Q: How can an antibody grip a site where acidic side chains lie among lysines, exposed backbone and small hydrophobic patches? The target is a DUF2528 family protein from Enterobacterales, and the binder is an Fv, numbered sequentially along each chain.

Target: MPNIKRYEIDYDWKANVTVEIDHDIVTDDALHELNNFWSNAEWRVEQHDGVLNAVLKMLAREIIFIQFTAGYTIDGLIKQFDWDSGNGQEGWPPMDGSHGIKIIDTEDLDIDYDDMSIKVKAVPQAA

Starting design: VH: QVQLVQSGAEVKKPGASVKVSCKAFGYTFTDYAIHWVRQAPGQGLEWVGWIKADKGSTNYAQKFQGRVTMTRDTSISTAYMELSRLRSDDTAVYYCARSTYTRYYFDIWGQGTMVTVSS VL: DIQMTQSPSSVSASVGDRVTIACRASESVLKELNWYQQRPGKAPQLLIYAASTLHSGVPSRFSGSGSGTDFTLTINSLQPEDFATYYCQQELKYPLTFGGGTKLEIK

Predicted structure:
Amino acid sequence: MPNIKRYEIDYDWKANVTVEIDHDIVTDDALHELNNFWSNAEWRVEQHDGVLNAVLKMLAREIIFIQFTAGYTIDGLIKQFDWDSGNGQEGWPPMDGSHGIKIIDTEDLDIDYDDMSIKVKAVPQAA
Amino acid sequence: QVQLVQSGAEVKKPGASVKVSCKAFGYTFTDYAIHWVRQAPGQGLEWVGWIKADKGSTNYAQKFQGRVTMTRDTSISTAYMELSRLRSDDTAVYYCARSTYTRYYFDIWGQGTMVTVSS
Amino acid sequence: DIQMTQSPSSVSASVGDRVTIACRASESVLKELNWYQQRPGKAPQLLIYAASTLHSGVPSRFSGSGSGTDFTLTINSLQPEDFATYYCQQELKYPLTFGGGTKLEIK
């Protein structure tokens, strides 16, 4: 019986990533292996209350960046983690579920001019 | 029987708004996305956007951003598209179509709703 | 936006003919390419998804091929009900885009 859990990672109501993890495949050892690909792995585990949270936050950050620059459909985004097609993201497995991680949905970051405000600031005078 | 049934034809003046409905039958409405695709007379197909029925999240083509609003009512399995500040080049048949949340091929289409914008 | 270009824009053919319709993307869409048939006055109907997979209930005389930027829809042994307009559509990136269509007319 697969041990699949769905995680929603919210970036301050500005973006959202939903993934499913099969914990029968993505064990604690597998999570540490993923986290250890980048430097400061131990620090991330401590800062984010465990290796699962560390990996989920790193993955969400990567996905948000990809979508901000490229705007893929969900299946198109999954294909960006497919090494066989000449794509792939360094340090990450396929995201189609075959390696225990599947991208389900994203709510992508949008930069809207109407969310910007402009203030004129005084130039500080030298003392 | 799986189908999408749309509201009837609309005639509008420039500057008005139109709201088209799309009612789903024969499947679990909250498992799918509803896309809106339009076709101007004698022209090809143009994607407007989608709404995912479970959360109501949306994605609009940039061309329609600021003028289109997609909503749904899960209690009656119905999706809606409202297009505001209508212009004559919005005259088209508007289709709703179903996809899964991750694959955007449209296996079920509504019959289409003609929206005519004229002065 | 990914531009989808179909050729020819129209073709005349007889029942029993073999017809090939081309679709070209302005950048690679991998295999994220779908084909639709639209009969006059009707909504489009899905024929093929993922470049080459026949949708349930579509006759085997239809086939699709290609990847990347160049795709083909082939109809073997045309039937009277195949006289329609055909559209390709990519699903790699937003916005989803369709080709301009190919109208298949009776000769």
């Amino acid at each position: 019986m697969p041990n699949i859990k769905r995680y929603e990672i919210d970036y301050d109501w500005k973006a959202n990533v939903t993934v499913e993890i099969d914990h029968d495949i993505v064990t604690d050892d597998a999570l540490h292996e993923l986290n250890n690909f980048w430097s400061n792995a131990e620090w991330r585990v401590e800062q984010h209350d465990g290796v699962l949270n560390a990996v989920l936050k790193m993955l969400a950050r990567e996905i948000i960046f990809i979508q901000f620059t490229a705007g893929y459909t969900i299946d198109g985004l999954i294909k960006q983690f497919d090494w066989d097609s000449g794509n792939g993201q360094e340090g990450w497995p396929p995201m189609d579920g075959s390696h225990g991680i599947k991208i389900i949905d994203t709510e992508d970051l949008d930069i809207d001019y109407d969310d910007m405000s402009i203030k004129v600031k005084a130039v500080p005078q030298a003392a | 029987q799986v189908q999408l049934v749309q509201s009837g034809a609309e005639v509008k003046k420039p500057g008005a708004s139109v709201k088209v409905s799309c009612k789903a039958f024969g499947y679990t409405f909250t498992d799918y996305a509803i896309h809106w695709v339009r076709q101007a007379p004698g022209q090809g197909l143009e994607w407007v956007g989608w709404i995912k029925a479970d959360k109501g999240s949306t994605n609009y083509a940039q061309k329609f951003q600021g003028r289109v609003t997609m909503t749904r009512d899960t209690s009656i399995s119905t999706a809606y598209m409202e297009l505001s500040r209508l212009r004559s080049d919005d005259t088209a048949v508007y289709y709703c179509a179903r996809s899964t949340y991750t694959r955007y091929y449209f296996d079920i289409w509504g019959q289409g709703t003609m929206v005519t914008v004229s002065s | 936006d990914i531009q989808m270009t179909q050729s020819p824009s129209s073709v005349s053919a007889s029942v029993g003919d073999r017809v090939t319709i081309a679709c070209r993307a302005s950048e690679s869409v991998l295999k994220e390419l779908n084909w639709y048939q639209q009969r006059p006055g009707k909504a489009p109907q899905l024929l093929i998804y993922a470049a080459s997979t026949l949708h349930s209930g579509v006759p085997s005389r239809f086939s699709g091929s290609g990847s990347g930027t160049d795709f083909t829809l082939t109809i073997n042994s045309l039937q009277p009900e195949d006289f329609a307009t055909y559209y390709c559509q990519q699903e790699l990136k937003y916005p989803l885009t369709f080709g301009g269509g190919t109208k298949l007319e009776i000769k």

A: It has to match charges locally while pairing with the backbone. At the start, heavy-chain Lys52 and Lys55 form salt bridges with target Asp105 and Glu8, while CDR-H3 and the light chain meet the target between Gly71 and Lys79. All structures and binding outcomes here are predictions, with no experiment behind them.

Q: What comes of light-chain asparagine in place of Glu32 and methionine in place of Tyr94?

A: Predicted affinity is higher, and this mutant becomes the running best. The glutamate paired with target Lys79 but sat near the equally negative Asp75; neutral asparagine hydrogen-bonds to both. Methionine keeps the backbone bond to target Gly71 while giving up packing against Tyr72 and Thr73. The heavy chain also gains contacts, including a hydrogen bond from its Ser57 to target Glu107. Relief of repulsion is a plausible cause, though neither replacement is tested alone.

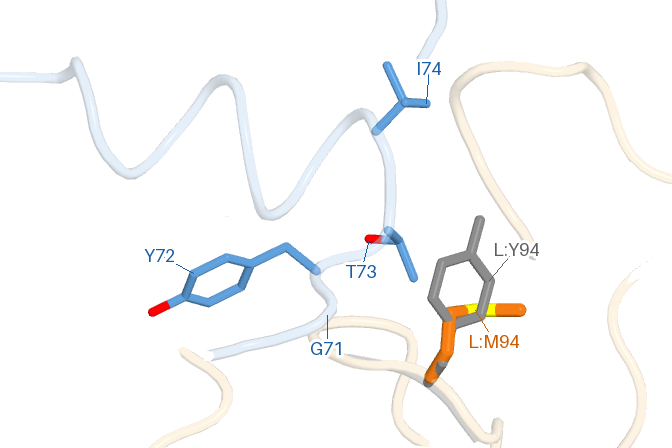
Light-chain methionine in place of Tyr94 beside target Gly71, Tyr72 and Thr73, with the old side chain gray, the new one orange and target residues blue. In every panel, a dashed line is a polar contact in that particular model; the text goes by what most predictions agree on, which may be fewer bonds.

Q: What about valine in place of heavy-chain Lys52 and arginine in place of light-chain Leu92?

A: Predicted binding is greatly reduced, and no reliable pose emerges. In the running best, the lysine bridges target Asp105 and Glu107, and the leucine rests against target Tyr72. Valine cannot form salt bridges, and arginine brings charge to a hydrophobic contact, so either could be responsible.

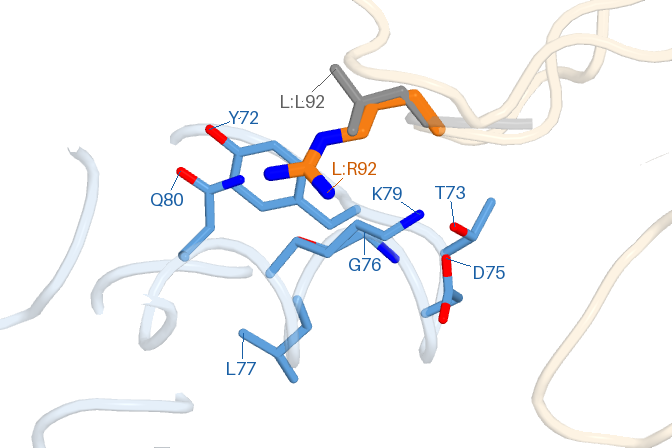
Light-chain arginine in place of Leu92, laid onto the earlier pose near target Tyr72, Thr73 and Lys79.

Q: And leucine in place of heavy-chain Thr102, with glycine in place of light-chain Leu30?

A: The pair is expected to hurt badly. The new leucine preserves threonine's contacts with target Ile74 and Asp75, but glycine loses the packing against target Lys79. That loss, perhaps with a looser CDR-L1, is the more visible explanation.

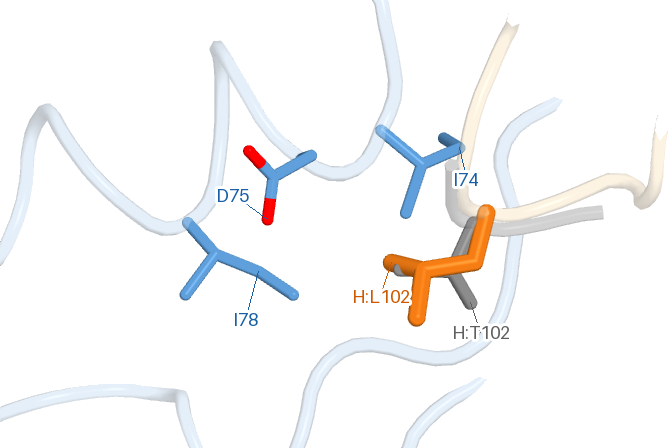
Heavy-chain leucine in place of Thr102, with target Ile74, Asp75 and Ile78.

Q: How does threonine in place of heavy-chain Arg103 fare alongside isoleucine in place of light-chain Glu91?

A: Predicted affinity is much lower, and the binder's placement becomes uncertain. The arginine lay against target Asp75 and formed a salt bridge that threonine cannot supply. The glutamate had a backbone-mediated hydrogen bond with target Thr73, which a branched, nonpolar residue might disturb.

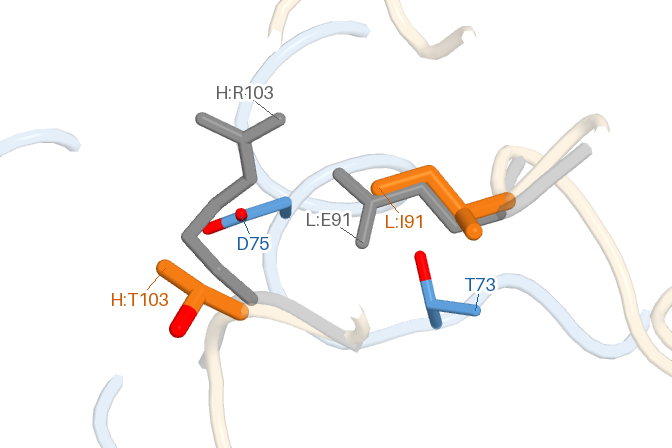
Light-chain isoleucine in place of Glu91 and heavy-chain threonine in place of Arg103, with target Thr73 and Asp75.

Q: Suppose the heavy chain takes phenylalanine in place of Arg103 and arginine in place of Tyr104, and the light chain histidine in place of Leu92 and glutamine in place of Met94?

A: This is expected to reduce affinity sharply. The original residues together cover target Gly71, Tyr72, Thr73 and Asp75, so much of the central interface changes at once. Without a trustworthy pose, the damage cannot be traced further.

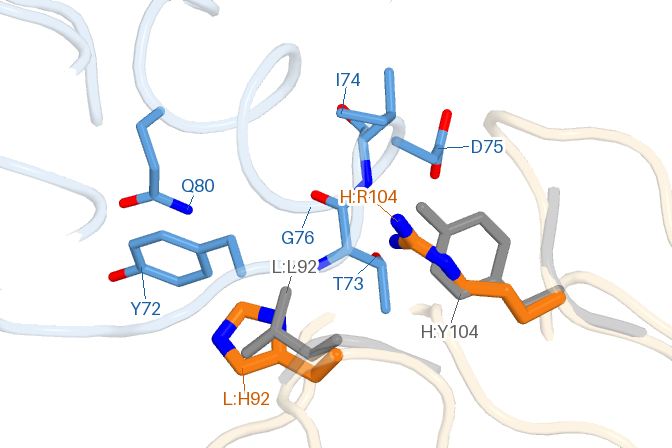
Light-chain histidine in place of Leu92 and heavy-chain arginine in place of Tyr104, laid onto the earlier pose near target Tyr72 and Thr73.

Q: What of heavy-chain glycine in place of Lys55, plus light-chain methionine in place of Leu30, aspartate in place of Glu91 and glycine in place of Leu92?

A: Predicted binding is strongly reduced. The glycines remove the salt bridge to target Glu8 and the packing against Tyr72, although the backbone bonds to Thr73 survive. Methionine still covers target Lys79, and aspartate avoids the glutamate's close approach to target Asp75, making the glycines the likelier cause.

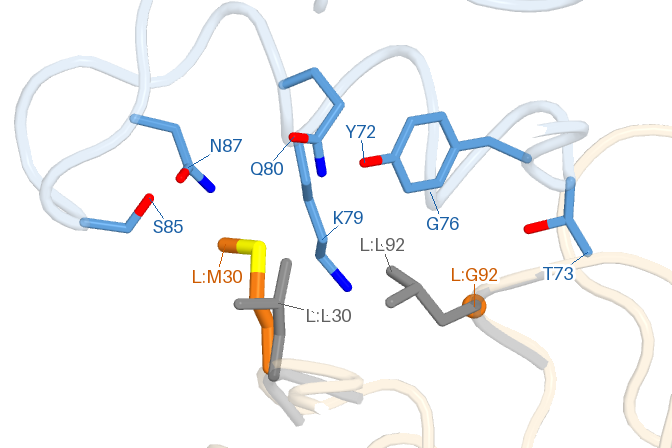
Light-chain glycine in place of Leu92 and methionine in place of Leu30, with target Tyr72, Thr73 and Lys79.

Q: And heavy-chain arginine in place of Lys55 with leucine in place of Tyr101?

A: These are expected to enhance affinity, and both pass into the running best. Arginine keeps the bridge to target Glu8 and adds a bridge and packing with Glu107; its broad guanidinium group seems suited to spanning the two carboxylates. Leucine, like the tyrosine before it, only grazes the target, so its share is unclear.

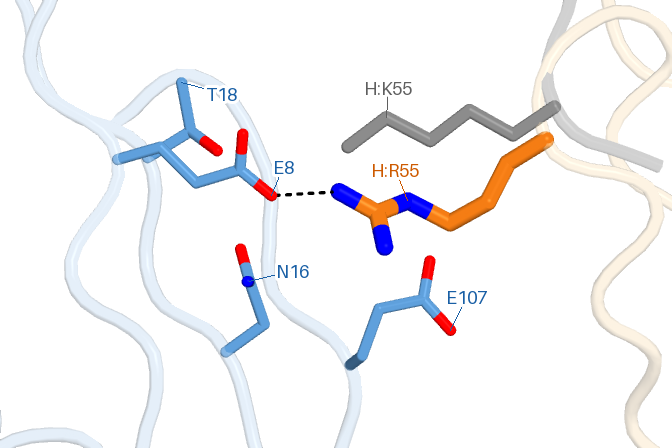
Heavy-chain arginine in place of Lys55, with target Glu8 and Glu107.

Q: What follows from tyrosine in place of heavy-chain Arg55 and histidine in place of light-chain Glu91?

A: Predicted affinity is far lower, with no dependable model of the complex. Tyrosine lacks the charge that engaged target Glu8 and Glu107, and a histidine ring may fit poorly beside target Thr73.

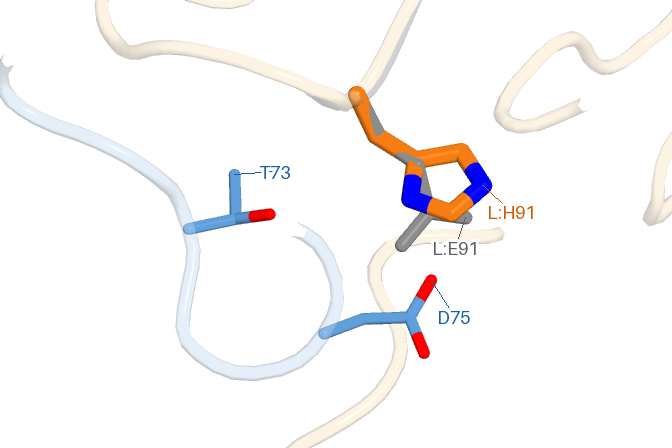
Light-chain histidine in place of Glu91, with target Thr73 and Asp75.

Q: How about heavy-chain histidine in place of both Arg55 and Arg103, with light-chain threonine in place of Leu30 and glutamine in place of Leu96?

A: Together they are expected to hurt severely. Heavy-chain His55 loses hold of both target glutamates, while heavy-chain His103 touches target Asp75 without a salt bridge. Threonine scarcely reaches target Lys79, and glutamine remains marginal at target Thr73. Several weakened contacts probably add up.

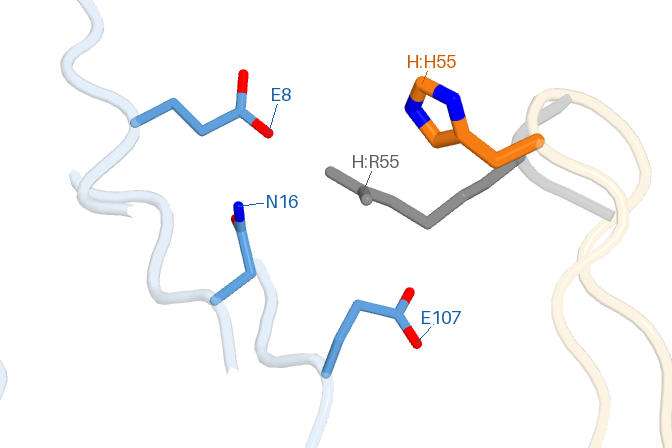
Heavy-chain histidine in place of Arg55, with target Glu8, Asn16 and Glu107.

Q: What if the heavy chain has leucine in place of Lys52 and lysine in place of Arg55?

A: Predicted binding is much reduced, and the pose is unresolved. Earlier designs bind in the models with heavy-chain Lys55, so suspicion falls mainly on the leucine, which cannot pair with target Asp105 and Glu107.

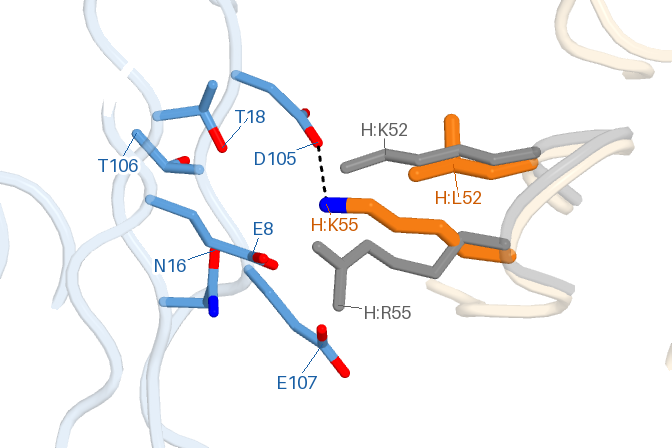
Heavy-chain lysine in place of Arg55 and leucine in place of Lys52, with target Glu8, Asp105 and Glu107.

Q: And light-chain aspartate in place of Asn32 with isoleucine in place of Leu92?

A: This mutant has far lower predicted affinity. Isoleucine retains leucine's contacts. Aspartate bridges to target Lys79 but puts negative charge back beside Asp75, and heavy-chain Thr102 loses its packing there. Repulsion may outweigh both the bridge and new contacts with target Asn16 and Thr73.

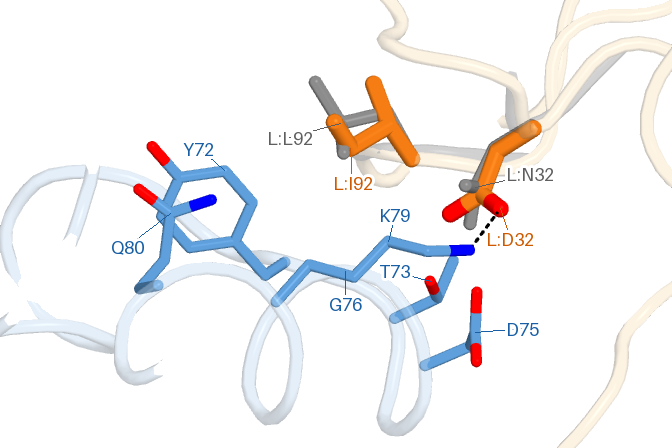
Light-chain isoleucine in place of Leu92 and aspartate in place of Asn32, with target Tyr72, Asp75 and Lys79.

Q: What happens with tyrosine in place of heavy-chain Lys52 and phenylalanine in place of light-chain Lys93?

A: They are expected to reduce affinity greatly, leaving no convincing pose. The light-chain lysine lay against target Tyr72, and its loss may matter. Still, valine, leucine and tyrosine at heavy-chain position 52 all accompany the same collapse, suggesting that positive charge is needed there.

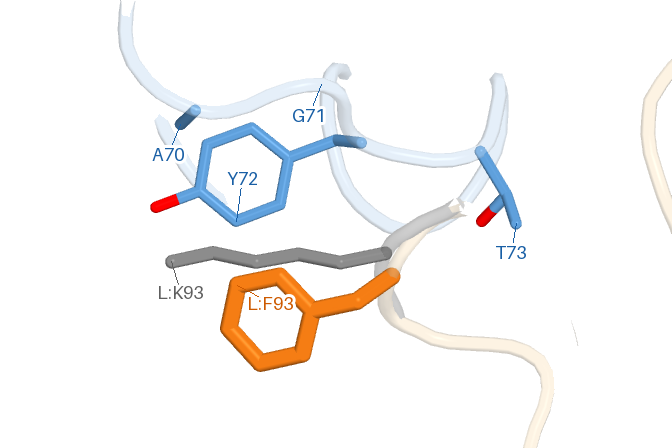
Light-chain phenylalanine in place of Lys93, with target Gly71 and Tyr72.

Q: What about heavy-chain leucine in place of Ala33, arginine in place of Thr102 and histidine in place of Arg103, with light-chain aspartate in place of Glu91?

A: Predicted binding is improved, and all four enter the running best. Heavy-chain Arg102 keeps the backbone bond to target Asp75, takes over the salt bridge to it and extends packing to Ile78, despite approaching target Lys102. Histidine still lies against target Asp75, without the old arginine's charge near Lys79. The shorter aspartate keeps the bond to target Thr73 and no longer crowds Asp75, while leucine makes no stable contact. Relocating the positive charge may explain why histidine is tolerated here, but no replacement is isolated.

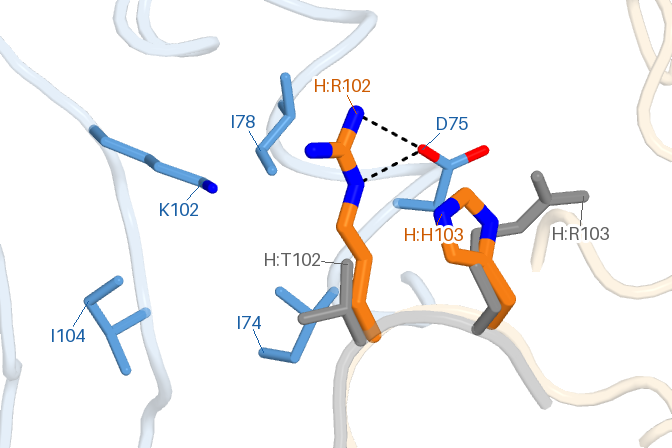
Heavy-chain arginine in place of Thr102 and histidine in place of Arg103, with target Ile74, Asp75, Ile78 and Lys102.

Q: And heavy-chain lysine in place of Arg55, tyrosine in place of Leu101 and isoleucine in place of Arg102, with light-chain glutamine in place of Asn32?

A: Predicted affinity is much lower. Lysine bridges only to target Glu107, isoleucine gives up the Asp75 bridge and Ile78 packing, and glutamine bonds to target Asp75 but misses Lys79. The tyrosine's glancing contacts apparently cannot compensate.

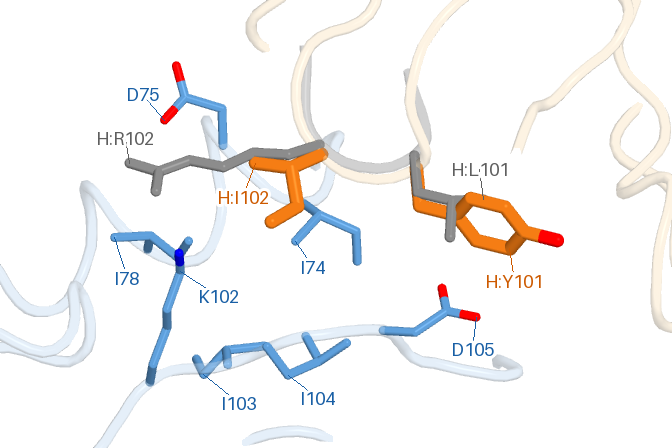
Heavy-chain isoleucine in place of Arg102 and tyrosine in place of Leu101, with target Ile74, Asp75, Ile78 and Asp105.

Q: How do heavy-chain arginine in place of Leu101 and lysine in place of Arg102 fare with light-chain valine in place of Leu92 and phenylalanine in place of Leu96?

A: The combination is expected to hurt greatly. Arginine gains bridges to target Asp105 and Glu107, and phenylalanine meets Thr73. However, lysine loses the grip on target Ile74, Asp75 and Ile78, and valine loses packing against Tyr72 and Gly76. Other contacts with target Glu8, Asp75 and Lys79 also vanish, so the gains seem to come at the expense of established anchors.

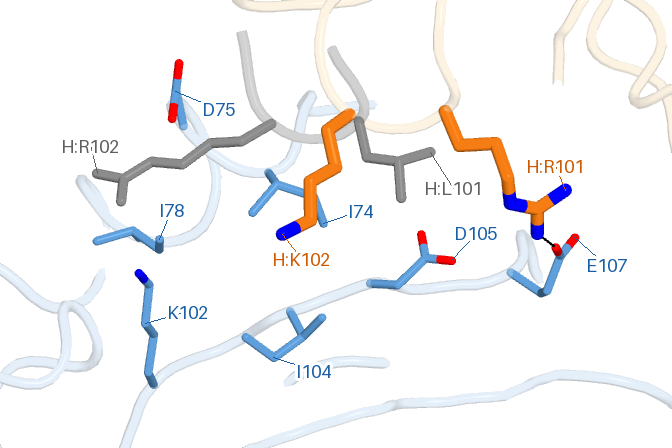
Heavy-chain lysine in place of Arg102 and arginine in place of Leu101, with target Asp75, Asp105 and Glu107.

Q: Which design is best overall?

A: It is the mutant with heavy-chain Leu33, Arg55, Leu101, Arg102 and His103, and light-chain Asn32, Asp91 and Met94. Its interface is confidently modelled, and its predicted affinity is far higher than at the start.

Final design: VH: QVQLVQSGAEVKKPGASVKVSCKAFGYTFTDYLIHWVRQAPGQGLEWVGWIKADRGSTNYAQKFQGRVTMTRDTSISTAYMELSRLRSDDTAVYYCARSTLRHYYFDIWGQGTMVTVSS VL: DIQMTQSPSSVSASVGDRVTIACRASESVLKNLNWYQQRPGKAPQLLIYAASTLHSGVPSRFSGSGSGTDFTLTINSLQPEDFATYYCQQDLKMPLTFGGGTKLEIK

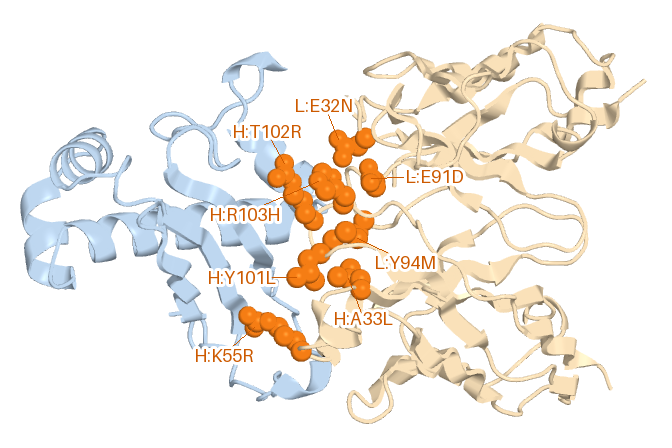
The whole final complex, with the target pale blue, the binder pale orange and side chains that differ from the start as orange spheres.

Q: What does this target want from a binder?

A: The predictions favor positive side chains facing target Glu8, Asp105 and Glu107, supplied by heavy-chain Lys52 and Arg55. They also favor heavy-chain Arg102, which pairs with target Asp75 while lying along Ile74 and Ile78. Between target Asp75 and Lys79, they prefer a short, neutral hydrogen-bonding partner, light-chain Asn32. Light-chain Leu30 and Leu92 provide hydrophobic cover for target Lys79 and Tyr72, while CDR-L3 holds target Gly71 and Thr73 through backbone bonds.

Because the replacements come in groups, each preference is an inference. On that basis, the predictions argue against uncharged residues at heavy-chain positions 52 and 55, an acid at light-chain position 32, and small side chains at light-chain positions 30 and 92.